Changing a minibinder against a universal stress protein

The target is Universal stress protein family 3, from Salinisphaera.

Target sequence: MSREILVPLDLSQPDSIELALPYAVQWARARDASVHLVTVLPDINAGMYPYVAVEATEESRQSAQDRLDEVAAEHIPADLNSATSVLIGRMPRYLIDEINRTHPDMVVMAAHDPGLADIFLGSVSGAVVGHAHCPVLVIRDPELHR

Starting binder sequence: DEDEDENDLFLIFVFFQDMNLKAAEEFLEQLVEVFKGRVSEESYRRMREAVDEAIEALREQVSDDGEDDEEEITLLVQIKVAKILDLSQ

This is the structural model for those sequences.
Amino acid sequence: MSREILVPLDLSQPDSIELALPYAVQWARARDASVHLVTVLPDINAGMYPYVAVEATEESRQSAQDRLDEVAAEHIPADLNSATSVLIGRMPRYLIDEINRTHPDMVVMAAHDPGLADIFLGSVSGAVVGHAHCPVLVIRDPELHR
Amino acid sequence: DEDEDENDLFLIFVFFQDMNLKAAEEFLEQLVEVFKGRVSEESYRRMREAVDEAIEALREQVSDDGEDDEEEITLLVQIKVAKILDLSQ
Repeated sequence: MSREILVPLDLSQPDSIELALPYAVQWARARDASVHLVTVLPDINAGMYPYVAVEATEESRQSAQDRLDEVAAEHIPADLNSATSVLIGRMPRYLIDEINRTHPDMVVMAAHDPGLADIFLGSVSGAVVGHAHCPVLVIRDPELHR
Repeated sequence: DEDEDENDLFLIFVFFQDMNLKAAEEFLEQLVEVFKGRVSEESYRRMREAVDEAIEALREQVSDDGEDDEEEITLLVQIKVAKILDLSQ
């Protein structure tokens, strides 16, 4: 029933958060939609030490959840509904699976790829564009040097 | 700061898959409306023109292949936009 704008975020890249969220908020207002923030953490359960990996994953998940809640409170106006999700798995596969599972009205994401020229999307955004069945807005800051 | 040469451009790519022509046109019109008053007048004009061209291209594509609304549409719209004016800076 609810319309949703899905925003994948890399919590290690605060510049990308500042780049993507203003656009997502504008779209959410225009379409009377909620904003769904998603981040993906690596799945360390595939390592050699599963008991340690499970405990470390839970601490990382909770830390990411706290950060997403902070980002939502800071960037999403109180009159808009928001949701946050922390996924555990490999990028970009788990993100694509979430998009195809939830069927958002659109995806808004930043591309922080140090690649060539202004036509290069980067590996994560390119994968999302190639597999999503909804409009995908990719915002790229061409002034990034990495 | 806006002193970054106003060439502090953000690239917006809009991709469509598995959308009918009417839905794609409505999305593109809403794209322009969402940013009205949120970007410089020049950026808005560029967005309006790019969207108009994209809609025309979509109509020609569908007309050439018949008027099947269920036909898969793939379109890339690339718009260079000056930094959006923050609503709540």

Every structure and outcome here comes from computer prediction, and none has been checked by experiment.

Problem: The starting binder has no reliable modelled position on the target, so its contacts are unknown. What happens on changing its leucine 31 to phenylalanine, in the first helix, and arginine 38 to lysine, in a loop?

Solution: Predicted binding is stronger, and this mutant becomes the running best. Binder Phe31 lies against target Trp27 and Leu137, and Lys38 against target Gln26. The larger ring plausibly fills a hydrophobic patch, though either change could be responsible.

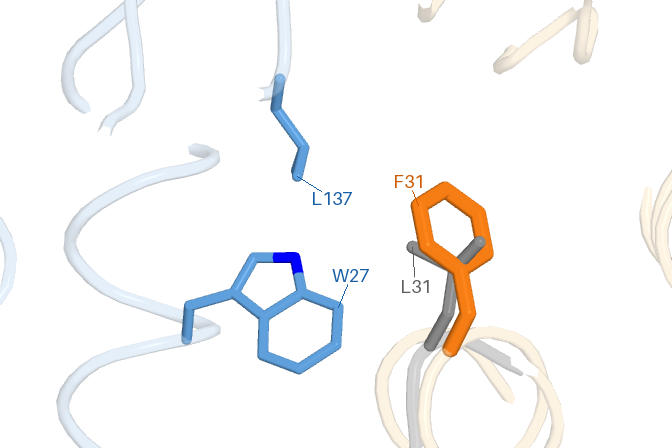
Leucine 31 to phenylalanine beside target Trp27 and Leu137, with the old side chain gray, the new one orange and target residues blue. Dashes in these pictures mark polar contacts in a single prediction; the description keeps to bonds found in a majority of the models.

Problem: In the binder's first strand, Phe15 grazes target Pro135 and Asp18 grazes target His133. What follows from phenylalanine 15 to methionine with aspartate 18 to isoleucine?

Solution: The pair is predicted to impair binding and is dropped. The binder no longer settles into a dependable position, which such light contacts do not readily explain.

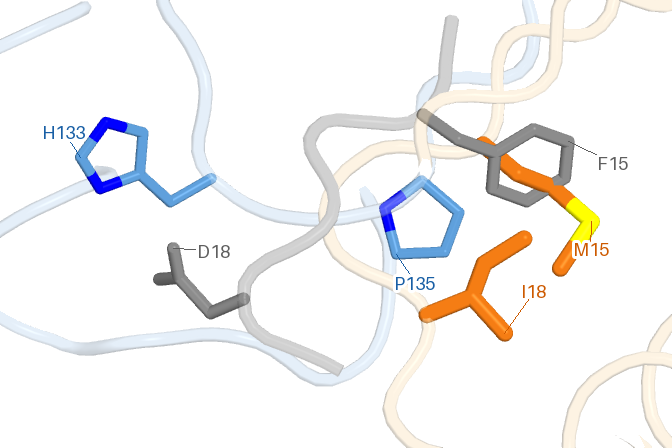
Phenylalanine 15 to methionine and aspartate 18 to isoleucine, with target His133 and Pro135.

Problem: Binder Phe13, in the first strand, rests on target Leu137, and Val81, in the second, on target Tyr23. How does a mutant with phenylalanine 13 to tyrosine and valine 81 to isoleucine fare?

Solution: Predicted binding is about the same, so the running best stands. Tyr13 meets target Asp118 and Arg140 and forms a backbone hydrogen bond with Val138, while Ile81 stays on Tyr23. Contacts seem to be traded without net benefit.

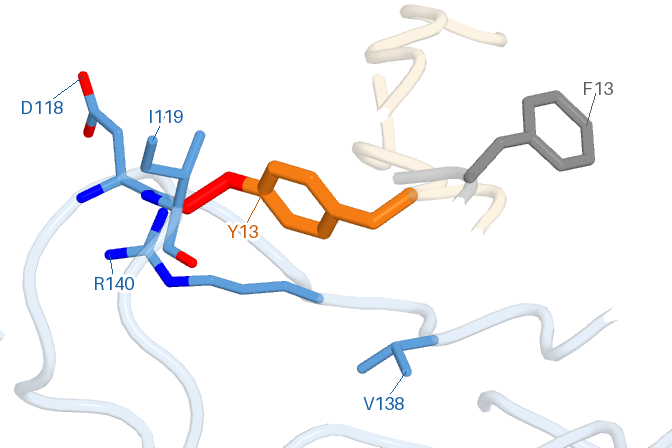
Phenylalanine 13 to tyrosine, with the old binder overlaid on the new pose, near target Asp118, Ile119, Val138 and Arg140.

Problem: The binder's helical Phe35 touches target Tyr23 and Trp27, and its Lys38 touches target Gln26. What comes of phenylalanine 35 to tyrosine plus lysine 38 to leucine?

Solution: There is little predicted difference, and neither is kept. Tyr35 retains the ring's partners, adds Gln26 and hydrogen bonds to Trp27, while Leu38 still meets Gln26. Position 35 apparently accepts either ring, and 38 may not need a charge.

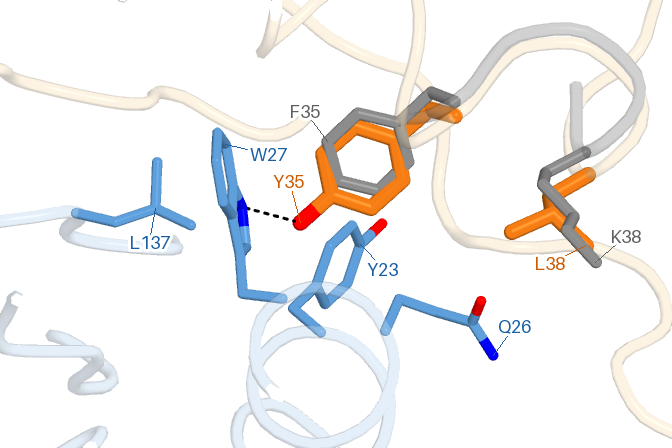
Phenylalanine 35 to tyrosine and lysine 38 to leucine, with target Tyr23, Gln26, Trp27 and Leu137.

Problem: Binder Phe13 contacts target Leu137, and the helical Phe27 sits against target Trp27, Met106 and Pro135. What do phenylalanine 13 to tyrosine and phenylalanine 27 to glutamate do together?

Solution: They bring a large predicted loss and are discarded. No reliable bound arrangement remains. Since Tyr13 was tolerated earlier, the likelier cause is Glu27, which puts a charge on a nonpolar surface.

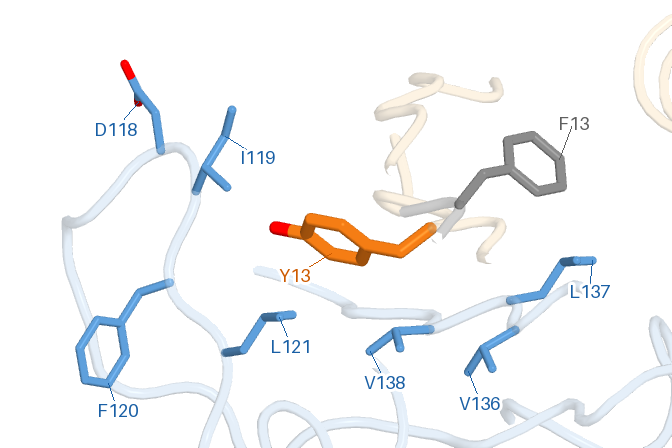
Phenylalanine 13 to tyrosine, overlaid on the earlier design's pose, near target Asp118 to Leu121 and Val136 to Val138.

Problem: The binder's loop residue Glu6 and strand residue Gln17 make no lasting target contact, while its helical Gln30 touches target Trp27 and hydrogen bonds to Arg31. What is the effect of glutamate 6 to methionine, glutamine 17 to serine and glutamine 30 to glutamate?

Solution: This mutant is predicted to improve binding and becomes the running best. Glu30 stays on Trp27 and forms a salt bridge with Arg31, Ser17 brushes target Gly130, and Met6 finds no partner. Charge pairing is a plausible reason, though it is not isolated.

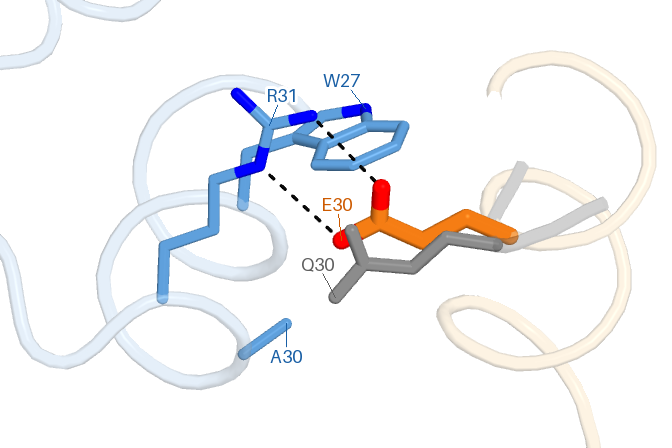
Glutamine 30 to glutamate, with target Trp27, Ala30 and Arg31.

Problem: Binder Met6 has no steady partner, and Ile12, in the first strand, lightly touches target Leu137 and Val138. What about methionine 6 to glutamate with isoleucine 12 to leucine?

Solution: Predicted binding holds roughly level, and the running best stays. Leu12 lies against target Tyr23 and Ile139, Glu6 grazes target Pro142, and binder Lys83 gains a salt bridge with target Glu143. Additional contacts evidently need not bring a predicted gain.

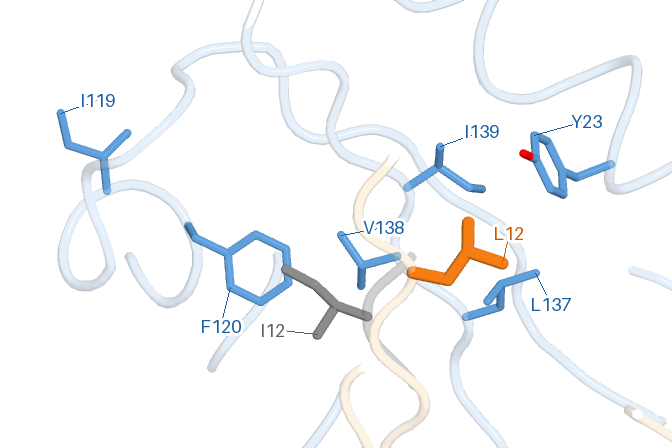
Isoleucine 12 to leucine, with target Tyr23, Ile119, Phe120 and Leu137 to Ile139.

Problem: Binder Phe27 covers target Trp27, Met106 and Pro135, and Phe35 covers target Tyr23, Gln26 and Trp27. What results from phenylalanine 27 to aspartate and phenylalanine 35 to asparagine?

Solution: Predicted binding is far weaker, and both are rejected. The model cannot place the binder with confidence. Short polar side chains probably cannot replace rings on this hydrophobic face, in line with the Glu27 mutant.

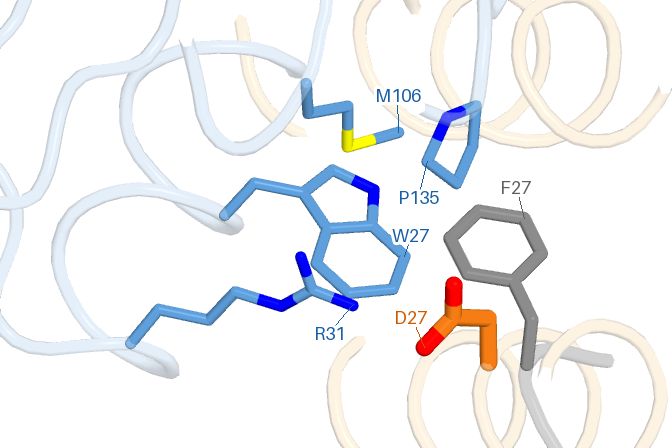
Phenylalanine 27 to aspartate, overlaid on the earlier design's pose, with target Trp27, Arg31, Met106 and Pro135.

Problem: The binder's loop residues Met6 and Asp8 lack steady target contacts, and Ser17 skims target Gly130. How do methionine 6 to arginine, aspartate 8 to tyrosine and serine 17 to histidine fare?

Solution: The set is predicted to weaken binding and is left behind. His17 leans on target His133, while Arg6 and Tyr8 remain unengaged. These contacts offer no clear explanation.

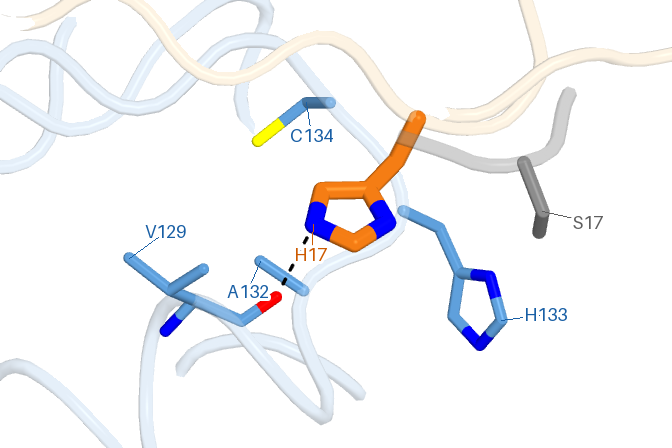
Serine 17 to histidine, with the old binder overlaid on the new pose, near target Val129, Ala132, His133 and Cys134.

Problem: Early in the binder's first strand, Phe10 makes glancing contact with target Ile139, Arg140 and Pro142, and Leu11 with target Val138 and Ile139. What happens with phenylalanine 10 to valine and leucine 11 to aspartate?

Solution: The result is a large predicted gain and a new running best. Val10 rests on target Asp141, and Asp11 lies against target Arg140, their backbones hydrogen bonded. Binder Val34 also gains a backbone hydrogen bond to target Gln26, while Asp18 loses its hydrogen bond to target His133. Valine favors strands and aspartate complements arginine, so together they may help the binder's strand pair with the target's.

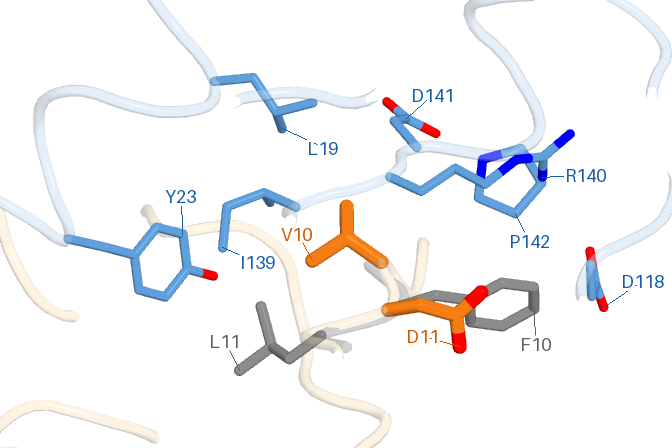
Phenylalanine 10 to valine and leucine 11 to aspartate, with target Leu19, Tyr23, Asp118 and Ile139 to Pro142.

Problem: The binder's strand residue Leu9 brushes target Asp141 and Pro142, and Phe31 sits on target Trp27 and Leu137. What follows from leucine 9 to glycine and phenylalanine 31 to tryptophan?

Solution: These changes are predicted to impair binding greatly and are not kept. Both positions retain their partners, but binder Phe35 loses target Trp27 and Phe15 loses target Leu121, despite new contacts elsewhere. Tryptophan may crowd the helix face, or glycine may loosen the strand.

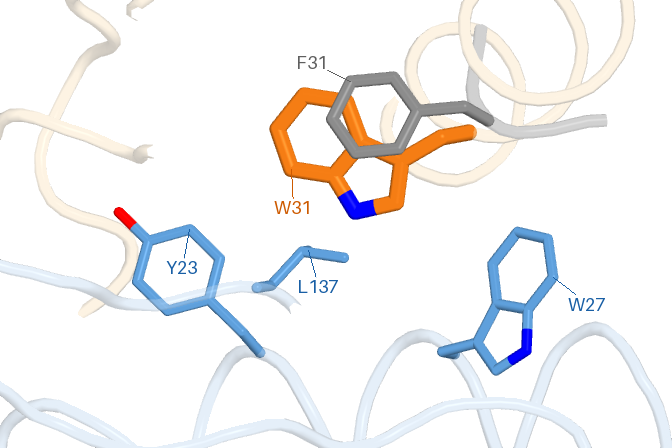
Phenylalanine 31 to tryptophan, with target Tyr23, Trp27 and Leu137.

Problem: Binder Ile12 now touches target Tyr23, Leu137 and Ile139, while Phe15 touches target Leu121, Val129 and Val138 and pairs its backbone with Val136. What do isoleucine 12 to leucine and phenylalanine 15 to isoleucine achieve?

Solution: They are predicted to strengthen binding, and both join the running best. Leu12 keeps Tyr23 and Ile139. Ile15 keeps Val129 and the backbone bond and reaches target Phe120, while binder Phe13 gains contact with Val138. Compact, strand-favoring isoleucine may fit better here. The earlier Leu12 mutant was neutral, which points tentatively to position 15.

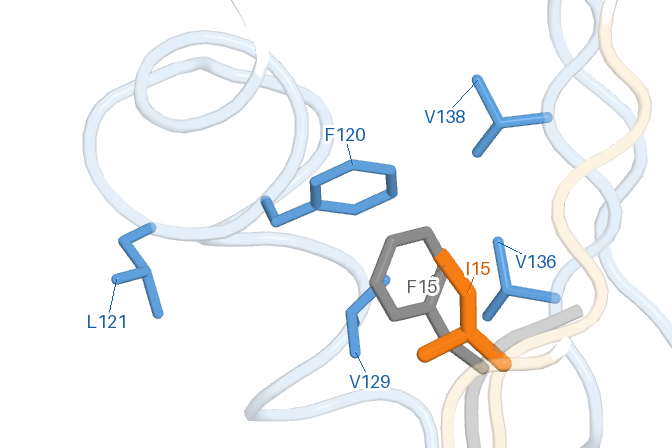
Phenylalanine 15 to isoleucine, with target Phe120, Leu121, Val129, Val136 and Val138.

Problem: Binder Phe13 now nestles among target Leu116, Ile119, Val138 and Arg140, its backbone bonded to Val138, and the loop residue Ile84 touches target Tyr23. What comes of phenylalanine 13 to tyrosine with isoleucine 84 to leucine?

Solution: Predicted binding is weaker, so the running best stands. Tyr13 keeps Val138 and Arg140 but exchanges Leu116 and Ile119 for Leu121, and Leu84 adds target Pro22. The hydroxyl may suit this nonpolar niche poorly, although Leu84 could contribute.

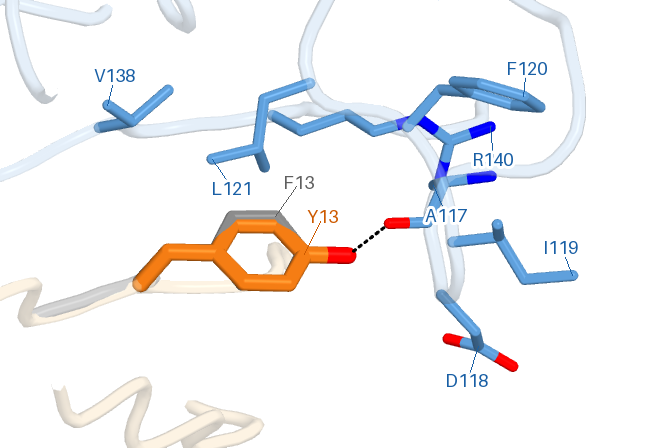
Phenylalanine 13 to tyrosine, with target Ala117 to Leu121, Val138 and Arg140.

Problem: Binder Met6 has no stable target contact, and Phe13 occupies the same niche. How does methionine 6 to proline with phenylalanine 13 to tyrosine compare?

Solution: A large predicted loss rules this mutant out. Tyr13 again lets go of target Leu116 and Ile119, binder Ser17 loses target Val129, and Pro6 remains unengaged. The hydroxyl is again a suspect, but the contacts do not explain why this drop is steeper.

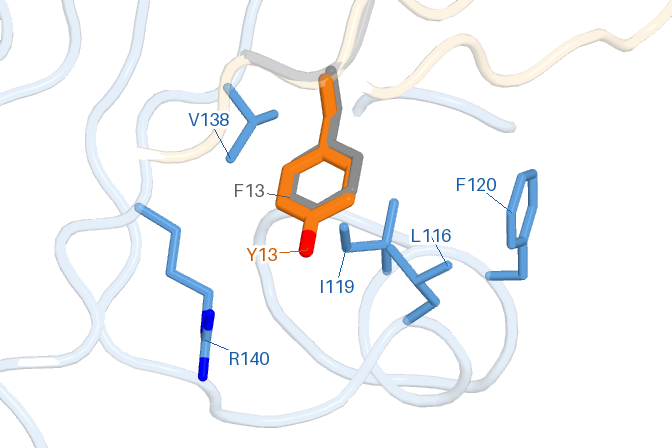
Phenylalanine 13 to tyrosine, with target Leu116, Ile119, Phe120, Val138 and Arg140.

Problem: The binder's loop residue Asp68 has no regular target partner, and Phe13 sits as before. What is the effect of phenylalanine 13 to tyrosine and aspartate 68 to proline?

Solution: The pair is predicted to weaken binding sharply and is dropped. No trustworthy placement survives. Other Tyr13 mutants could still be placed, so proline may add harm by distorting the binder's loop.

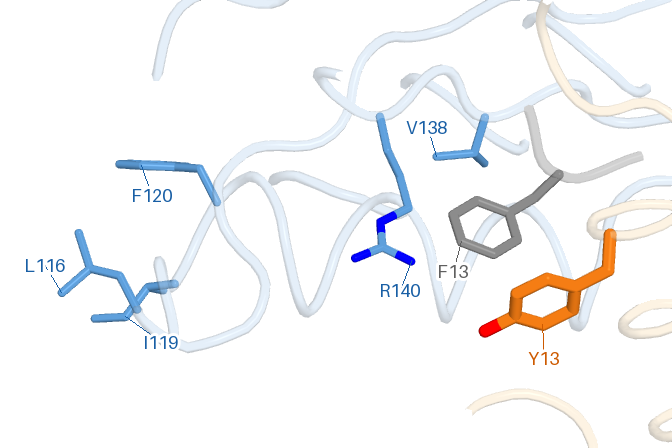
Phenylalanine 13 to tyrosine, shown with target Leu116, Ile119, Phe120, Val138 and Arg140.

Problem: Binder Leu12 contacts target Tyr23 and Ile139, and Phe35 contacts target Tyr23, Gln26 and Trp27. What happens with leucine 12 to glycine and phenylalanine 35 to leucine?

Solution: Predicted binding is much weaker, and neither is adopted. Gly12 only skims target Val138, and Leu35 retains just Tyr23. Contacts shift elsewhere too, and binder Val34 loses its hydrogen bond to Gln26. Shrinking both side chains probably leaves the surface around Tyr23 and Trp27 poorly covered.

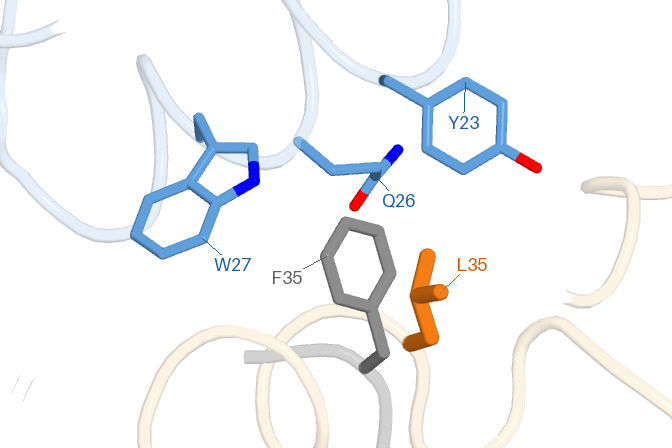
Phenylalanine 35 to leucine, with target Tyr23, Gln26 and Trp27.

The best design overall is the mutant that introduced Leu12 and Ile15 together. It also carries Met6, Val10, Asp11, Ser17, Glu30, Phe31 and Lys38. Its modelled interface is confident, and its predicted binding is far stronger than that of the starting binder.

Final binder sequence: DEDEDMNDLVDLFVIFSDMNLKAAEEFLEEFVEVFKGKVSEESYRRMREAVDEAIEALREQVSDDGEDDEEEITLLVQIKVAKILDLSQ

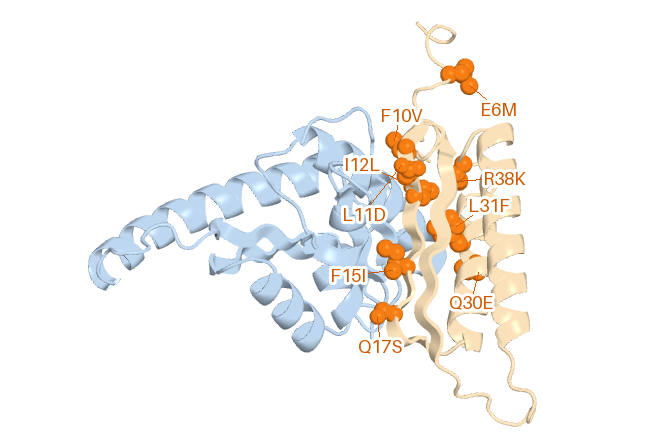
The whole final complex, with the target pale blue, the binder pale orange and side chains that differ from the start as orange spheres.

The predictions favor a binder strand that pairs with the target's, through backbone hydrogen bonds from binder positions 11, 13 and 15 to target Arg140, Val138 and Val136. Along it they favor valine at 10, aspartate at 11 for a salt bridge with Arg140, and hydrophobic side chains: leucine or isoleucine at 12 against Tyr23 and Ile139, phenylalanine at 13 against Leu116 and Ile119, and isoleucine at 15 against Phe120 and Val129.

On the binder's helix, they favor phenylalanines at 27, 31 and 35 around target Trp27, with tyrosine tolerated at 35 and glutamate at 30 beside target Arg31. Because changes came in groups, the cautions are inferences: avoid acids at 27, smaller side chains at 35, tryptophan at 31, glycine in the pairing strand, proline at 6 or 68, and tyrosine at 13 once that ring sits in its nonpolar niche.